# Antibody edits against a DUF6440 domain-containing protein

Target, a DUF6440 domain-containing protein from Bacillota: MFKKDSDKNKDSKKRFEEIHSENGVANGNRIIVDNETGVHYLFSWSGYSGGITPLLDKDGKPTIKPINE

Starting antibody Fv, with heavy (HC) and light (LC) chains each numbered sequentially: VH: QVQLVQSGAEVKKPGESVKVSCKASGYISSRAVIHWVRQAPGQGLEWMGWIEIRDGKTQYNEKFKGRVTITADKSTSTAYMELSSLRSEDTAVYYCARVIKNKEYWGQGTTVTVSS VL: DIQMTQSPSSLSASVGDRVTITCKASQNIYKELAWYQQKPGKAPKLLISSASSLQSGVPSRFSGSGSGTDFTLTISSLQPEDFATYFCQQDFQVPTTFGQGTKVEIK

A model of the two together, with the target as the first chain:
């Protein structure tokens, strides 16, 4: 079975990008941005459980960055 | 080659409107996005908003939302920024910009002067 | 809105000097900070994105560091073409905002 390396895309940014992580012994938080919509998400985990929510600003609204192509 | 060419300099009086054009050429993606940024003399940069050329979707800096209108003509790949109710503090160089695959491309700038 | 405060507002330096410019955000922007160079009469040029990622074609004497609220642009050995104004930008939250700039002048 032969796989080609031609599938690498060096010219584009990933849609979902981790910009921050905090790790405890068995828990953590990560901030992930969707580069298509600009919305930031908080991913929080403990053991084998986790959840994701939009990262809210001080006014309780999603944190949104400017979009690019 | 990616290029952004803006319309020429404008001199306006307070209370008038100005409309600056930005023609995109070269690489055109399915989601071409044009940002508008201004710079007053001796000052920093101020983001005004963006438009997606193909569907006309916009986002504005709330500071300008009552006075700025950003539009596009996708048949000519041209974006427009119109600023109404001009004041002397709107005197600035107005830039359009694109960000394509982590590269930024800027227009040459359009000087708008607002004076009595 | 997120305020971006640069320091110093201007500096004088000689060719070969190590130059350090700082930028402080009014709230945590994690690593979503860019640095720009601007010469008179020209559009800004992006140097560094994501606090420390050097743009293609930018000389390696430029480096960026920091996260959270405190960020630094360093020019390890100033060259004649580096005399310009430098701006930081946060793109964490709309509206994206810029520092007021740091003018680097010949001594």

All structures and binding changes here come from computation, not measurement.

## The LC loops and HC CDR3

Mutant 1. Do HC p.Lys101Phe and LC p.Glu32Tyr give the target a stronger partner than the starting antibody?

Result: No, a far weaker one is predicted, with no reliable bound structure. LC Glu32 originally hydrogen-bonds to target His40 and forms a salt bridge with target Lys65, which tyrosine cannot reproduce. That loss may matter more than replacing the loosely engaged HC Lys101. The start remains the parent sequence, the best design so far.

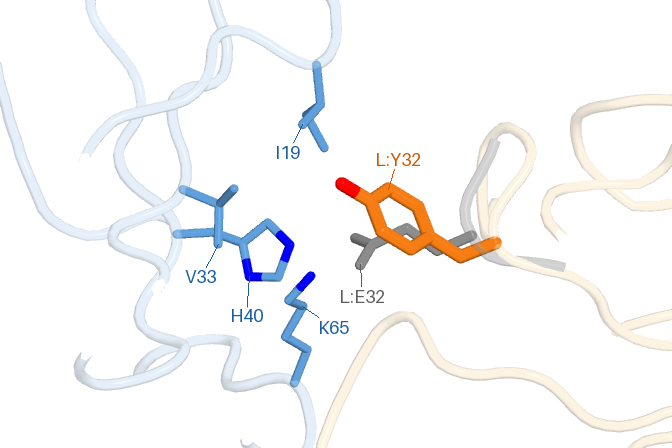
LC p.Glu32Tyr, old side chain gray and new orange, with target Ile19, His40 and Lys65 in blue. In every panel, a dashed line is a polar contact in that particular model; only those that persist from model to model count as bonds in the text.

Mutant 2. Do HC p.Lys101Arg and LC p.Asp91Asn help or harm binding?

Result: They help predicted binding, and both join the parent sequence. HC Arg101 only grazes target Glu69, as lysine did, while LC Asn91 gives up aspartate's salt bridge to target Lys65. These contacts do not explain the gain.

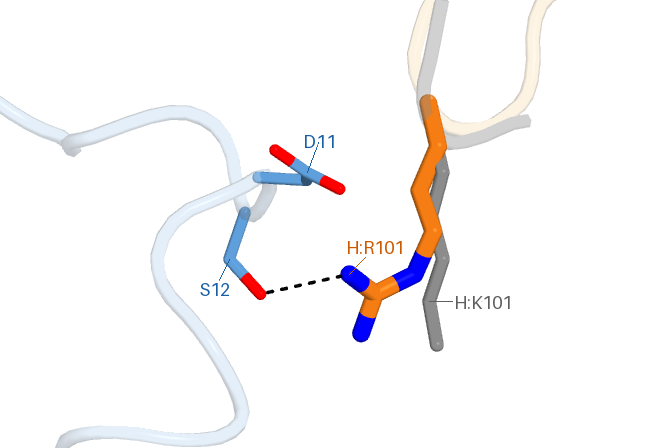
HC p.Lys101Arg with target Asp11 and Ser12.

Mutant 3. How does binding shift, if at all, with LC p.Tyr30His and LC p.Phe92Ser?

Result: It shifts sharply downward in the prediction, and the new contacts are uncertain. In the parent sequence, LC Tyr30 rests on target Ile19, His20 and Ile31, and LC Phe92 on target Ile19, His40, Leu55 and Thr63. Smaller, more polar side chains probably cover this largely hydrophobic surface poorly.

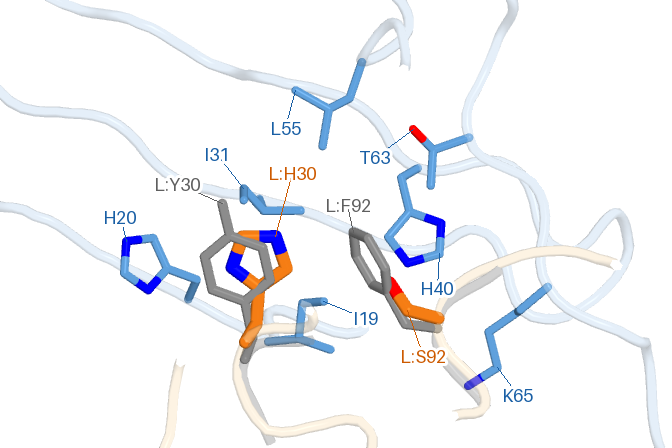
LC p.Tyr30His and LC p.Phe92Ser with target Ile19, His20, Ile31, His40, Leu55 and Thr63.

Mutant 4. Does the antibody bind better with HC p.Arg101Tyr and HC p.Asn102Ser?

Result: No, it is predicted to bind worse. HC Tyr101 adds packing against target Asp11, Ser12 and Lys13 and a backbone hydrogen bond with target Glu69, but HC Ser102 loses asparagine's hydrogen bond to target Lys13. That loss may outweigh the additions.

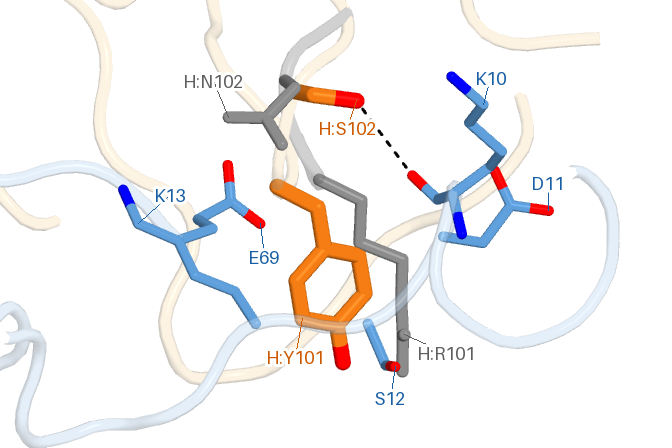
HC p.Arg101Tyr and HC p.Asn102Ser with target Asp11, Ser12, Lys13 and Glu69.

## Around the target's C-terminal tail

Mutant 5. What do HC p.Arg31Asn and HC p.Val33Lys do to binding?

Result: They greatly impair predicted binding, and no dependable complex emerges. HC Arg31 had a salt bridge with target Glu36, while HC Val33 lay against target Ile67 and Glu69. Asparagine removes the charge, and a long, charged lysine probably fits badly in valine's place.

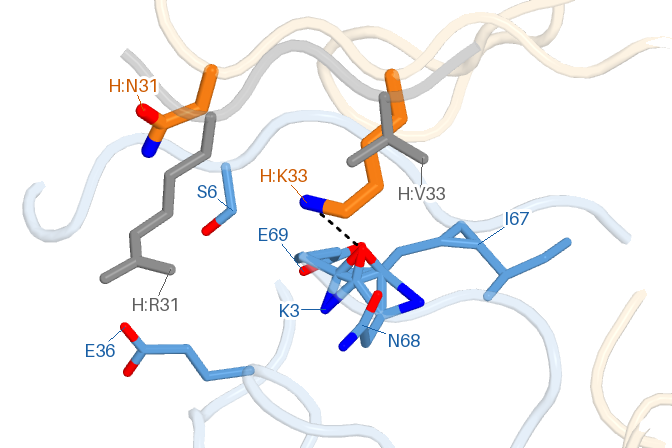
HC p.Arg31Asn and HC p.Val33Lys with target Glu36, Ile67, Asn68 and Glu69.

Mutant 6. Do HC p.Val99Thr, HC p.Arg101Lys and LC p.Phe92Tyr make a stronger partner than the parent sequence?

Result: No, a weaker one, as modelled. HC Thr99 preserves valine's contacts, and HC Lys101 stays peripheral. LC Tyr92 keeps target His40 and Thr63 but loses target Ile19 and Leu55, perhaps because its hydroxyl suits them poorly. LC Tyr30 and LC Lys31 also lose their packing on target Ile19.

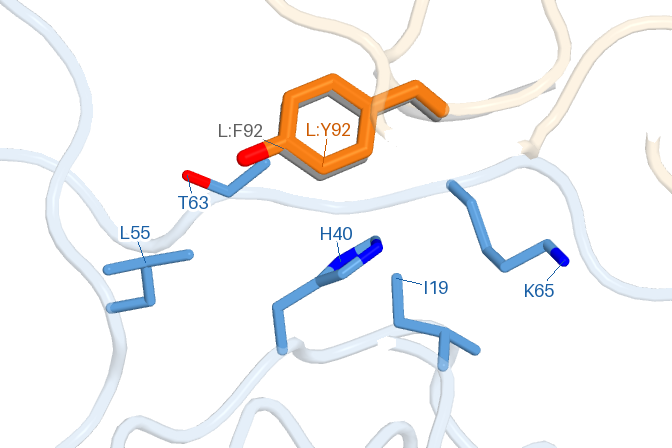
LC p.Phe92Tyr with target Ile19, His40, Leu55 and Thr63.

Mutant 7. Is binding helped or harmed by HC p.Arg31Asn with HC p.Ala32Lys?

Result: It is badly harmed in the prediction, and the antibody cannot be placed with confidence. HC Arg31's salt bridge to target Glu36 is again removed. Lysine may also crowd the spot where the small HC Ala32 just brushed target Glu69.

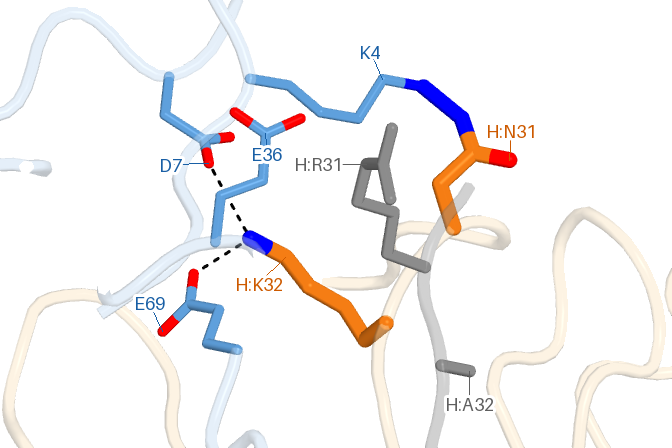
HC p.Arg31Asn and HC p.Ala32Lys with target Glu36 and Glu69.

Mutant 8. Which way, if any, does binding shift with HC p.Arg31Ser and HC p.Ala32Lys?

Result: Computed binding shifts far downward, again without a trustworthy structure. Serine, like asparagine, cannot form a salt bridge with target Glu36. Because this mutant and the previous one both lose HC Arg31 and gain HC Lys32, either change could be responsible.

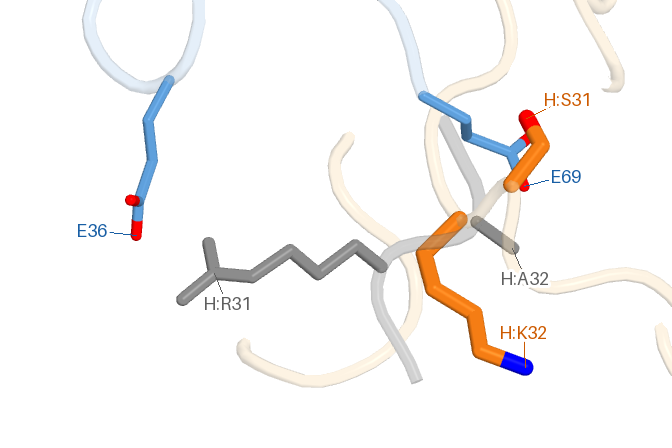
HC p.Arg31Ser and HC p.Ala32Lys, overlaid on the parent sequence's pose, with target Glu36 and Glu69.

Mutant 9. Is the target bound better with HC p.Ala32Leu and HC p.Val99Thr?

Result: Yes, better binding is predicted, and both edits carry forward. HC Leu32 still only skims target Glu69. HC Thr99, like valine, packs against target Asn68 and shares a backbone hydrogen bond with target Glu69. The benefit may be indirect: HC Arg31 now hydrogen-bonds to the backbone of target Asn68, and HC Val33 packs against that residue, although HC Ile100 loosens from target Glu69.

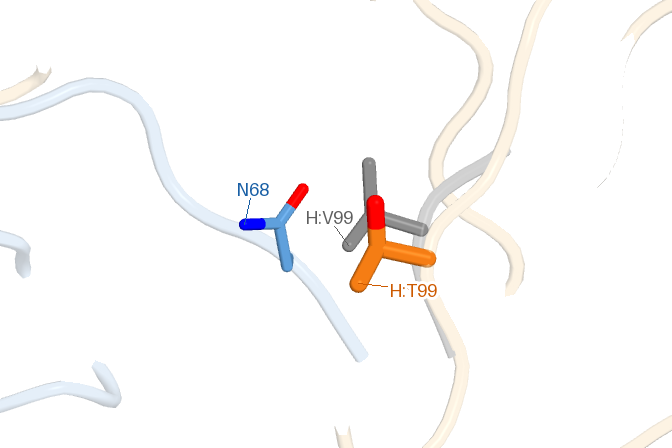
HC p.Val99Thr with target Asn68.

## HC CDR3 and the surrounding loops

Mutant 10. What effect do HC p.Leu32Asn and HC p.Asn102Tyr have on binding?

Result: They severely impair modelled binding. HC Asn32 remains marginal to the interface, but HC Val33 loses its packing on target Asn68. HC Tyr102 trades a hydrogen bond to the backbone of target Asp11 for packing along target Asp11, Ser12 and Lys13. An aromatic ring may gain little on such a polar stretch.

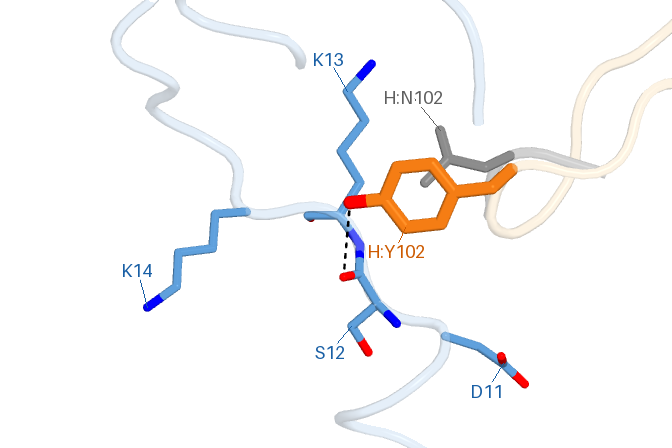
HC p.Asn102Tyr with target Asp11, Ser12 and Lys13.

Mutant 11. Does the target gain a stronger partner from HC p.Arg31Tyr and HC p.Asn102Ser?

Result: No, a much weaker one is expected. HC Arg31 had hydrogen-bonded to the target backbone at Glu36 and Asn68, whereas tyrosine merely brushes target Glu69. HC Ser102 drops the bond to target Asp11. Both replacements seem less able to reach backbone acceptors.

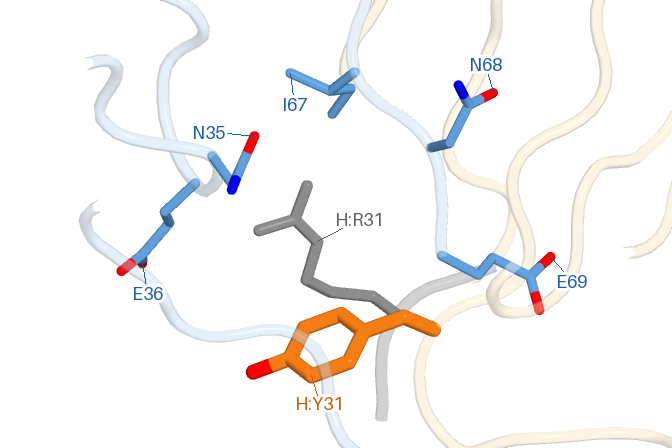
HC p.Arg31Tyr with target Asn35, Glu36, Asn68 and Glu69.

Mutant 12. Do HC p.Ile100Pro, HC p.Asn102Ser and LC p.Phe92Gln help or harm?

Result: They harm predicted binding greatly. LC Gln92 hydrogen-bonds to target His40 but surrenders phenylalanine's packing on target His40, Leu55 and Thr63. HC Ser102 again loses target Asp11. HC Pro100 makes as little contact as isoleucine, yet neighbouring HC Thr99 loses its hold on target Asn68 and Glu69, possibly because proline reshapes the loop.

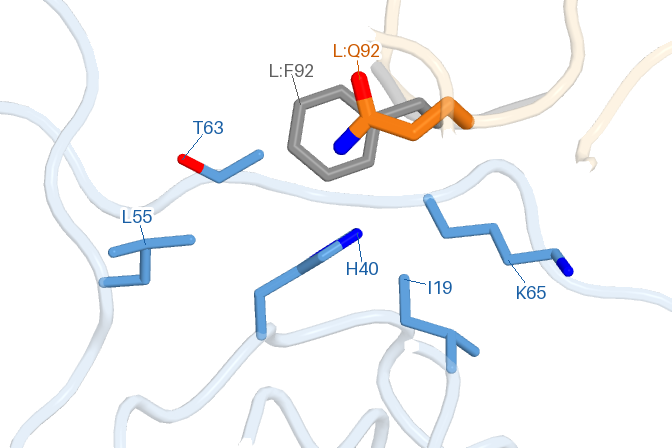
LC p.Phe92Gln with target His40, Leu55 and Thr63.

## Both chains along the target's tail and strands

Mutant 13. How, if at all, do HC p.Glu52Asn, HC p.Glu104Asp and LC p.Val94Glu shift binding?

Result: Predicted binding shifts upward, and all three enter the parent sequence. Neither HC position holds a consistent contact before or after. LC Glu94 retains valine's backbone hydrogen bond with target Ile64 and packing on target Lys65 and Pro66, and now also lies against target Ile64. HC Arg31 adds a bond to the backbone of target Asn35 and packing on target Glu69. These additions may explain the gain, but no edit can be credited alone.

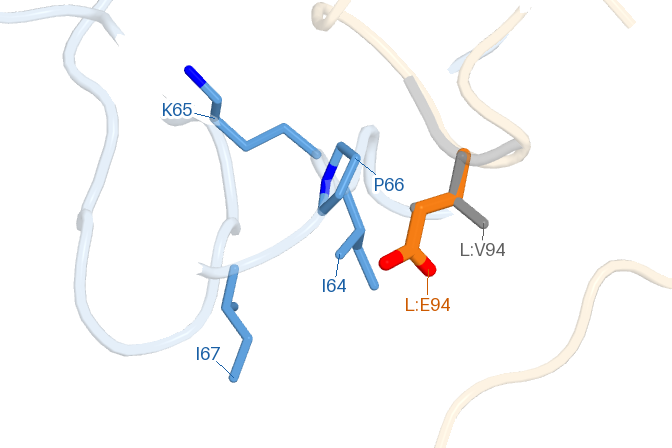
LC p.Val94Glu with target Ile64, Lys65 and Pro66.

Mutant 14. Does the antibody bind better with HC p.Arg31Asn, LC p.Tyr30Met and LC p.Glu32Asn?

Result: No, far worse by prediction, with no reliable bound arrangement. The edits replace the arginine that bonds to the target backbone, the ring covering target Ile19, His20 and Ile31, and the carboxylate engaging target His40 and Lys65. Both chains probably lose anchors at once.

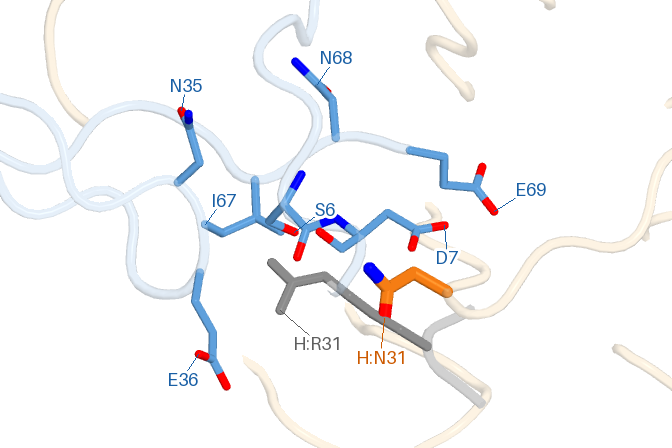
HC p.Arg31Asn with target Asn35, Glu36, Asn68 and Glu69.

Mutant 15. What happens to binding with HC p.Val33Asn, HC p.Ile100Phe and LC p.Phe92Tyr?

Result: Computed binding is heavily impaired, and the new contacts cannot be trusted. HC Val33 had nestled against target Ile67 and Glu69, and LC Phe92 against target His40, Leu55 and Thr63. Added polarity plausibly disturbs both sites. The effect of enlarging HC Ile100, which scarcely met the target, is unclear.

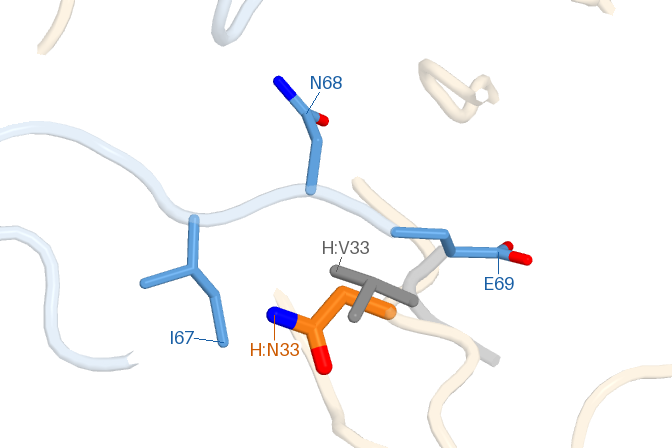
HC p.Val33Asn, overlaid on the parent sequence's pose, with target Ile67, Asn68 and Glu69.

Mutant 16. Do HC p.Asn102Ile and LC p.Gln93Tyr offer the target a stronger partner?

Result: No, the prediction is a far weaker one. LC Tyr93 still rests on target Thr63 but loses glutamine's hydrogen bond to target Asp57, a plausible cost, and LC Glu94 loses its packing on target Lys65. HC Ile102 only grazes target Asp5, while the asparagine it replaces had no stable contact.

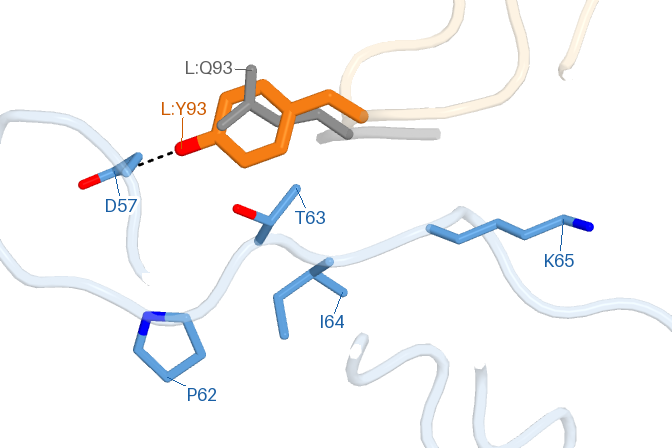
LC p.Gln93Tyr with target Asp57, Thr63 and Lys65.

## The whole interface

Mutant 13 is the best design overall, predicted to bind far better than the start. It carries p.Ala32Leu, p.Glu52Asn, p.Val99Thr, p.Lys101Arg and p.Glu104Asp in HC, and p.Asp91Asn and p.Val94Glu in LC.

Final sequence: VH: QVQLVQSGAEVKKPGESVKVSCKASGYISSRLVIHWVRQAPGQGLEWMGWINIRDGKTQYNEKFKGRVTITADKSTSTAYMELSSLRSEDTAVYYCARTIRNKDYWGQGTTVTVSS VL: DIQMTQSPSSLSASVGDRVTITCKASQNIYKELAWYQQKPGKAPKLLISSASSLQSGVPSRFSGSGSGTDFTLTISSLQPEDFATYFCQQNFQEPTTFGQGTKVEIK

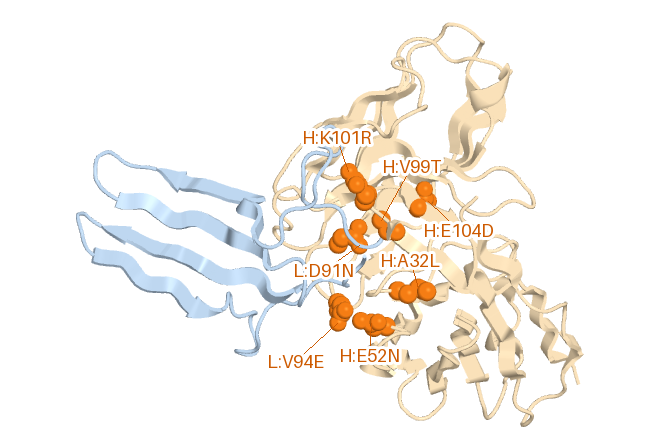
The final complex, target pale blue and antibody pale orange, with side chains that differ from the start as orange spheres.

Every mutant combines edits, so preferences at single positions are inferences. The predictions favor a binder that holds both the target's tail, Ile64 to Glu69, and its strands around Ile19 and His40.

For the tail, they favor a long hydrogen-bond donor at HC Arg31, compact nonpolar HC Val33 and aromatic HC Trp50 against target Ile67, and HC His35 bonding to target Ile67 and Asn68. Target Glu69 takes a salt bridge from HC Arg98 and a hydrogen bond from HC Ser29, while HC Thr99 and LC Glu94 pair with the tail's backbone. On and beside the strands, they favor aromatic LC Tyr30 and LC Phe92, acidic LC Glu32 facing target His40 and Lys65, and the amide of LC Gln93 at target Asp57.

The predictions disfavor mutants that strip these charges, add polarity at HC 33 or LC 92, put lysine at HC 32 or proline at HC 100, or replace HC Asn102, even when new contacts appear. They favor keeping the anchoring side chains and adjusting the positions around them.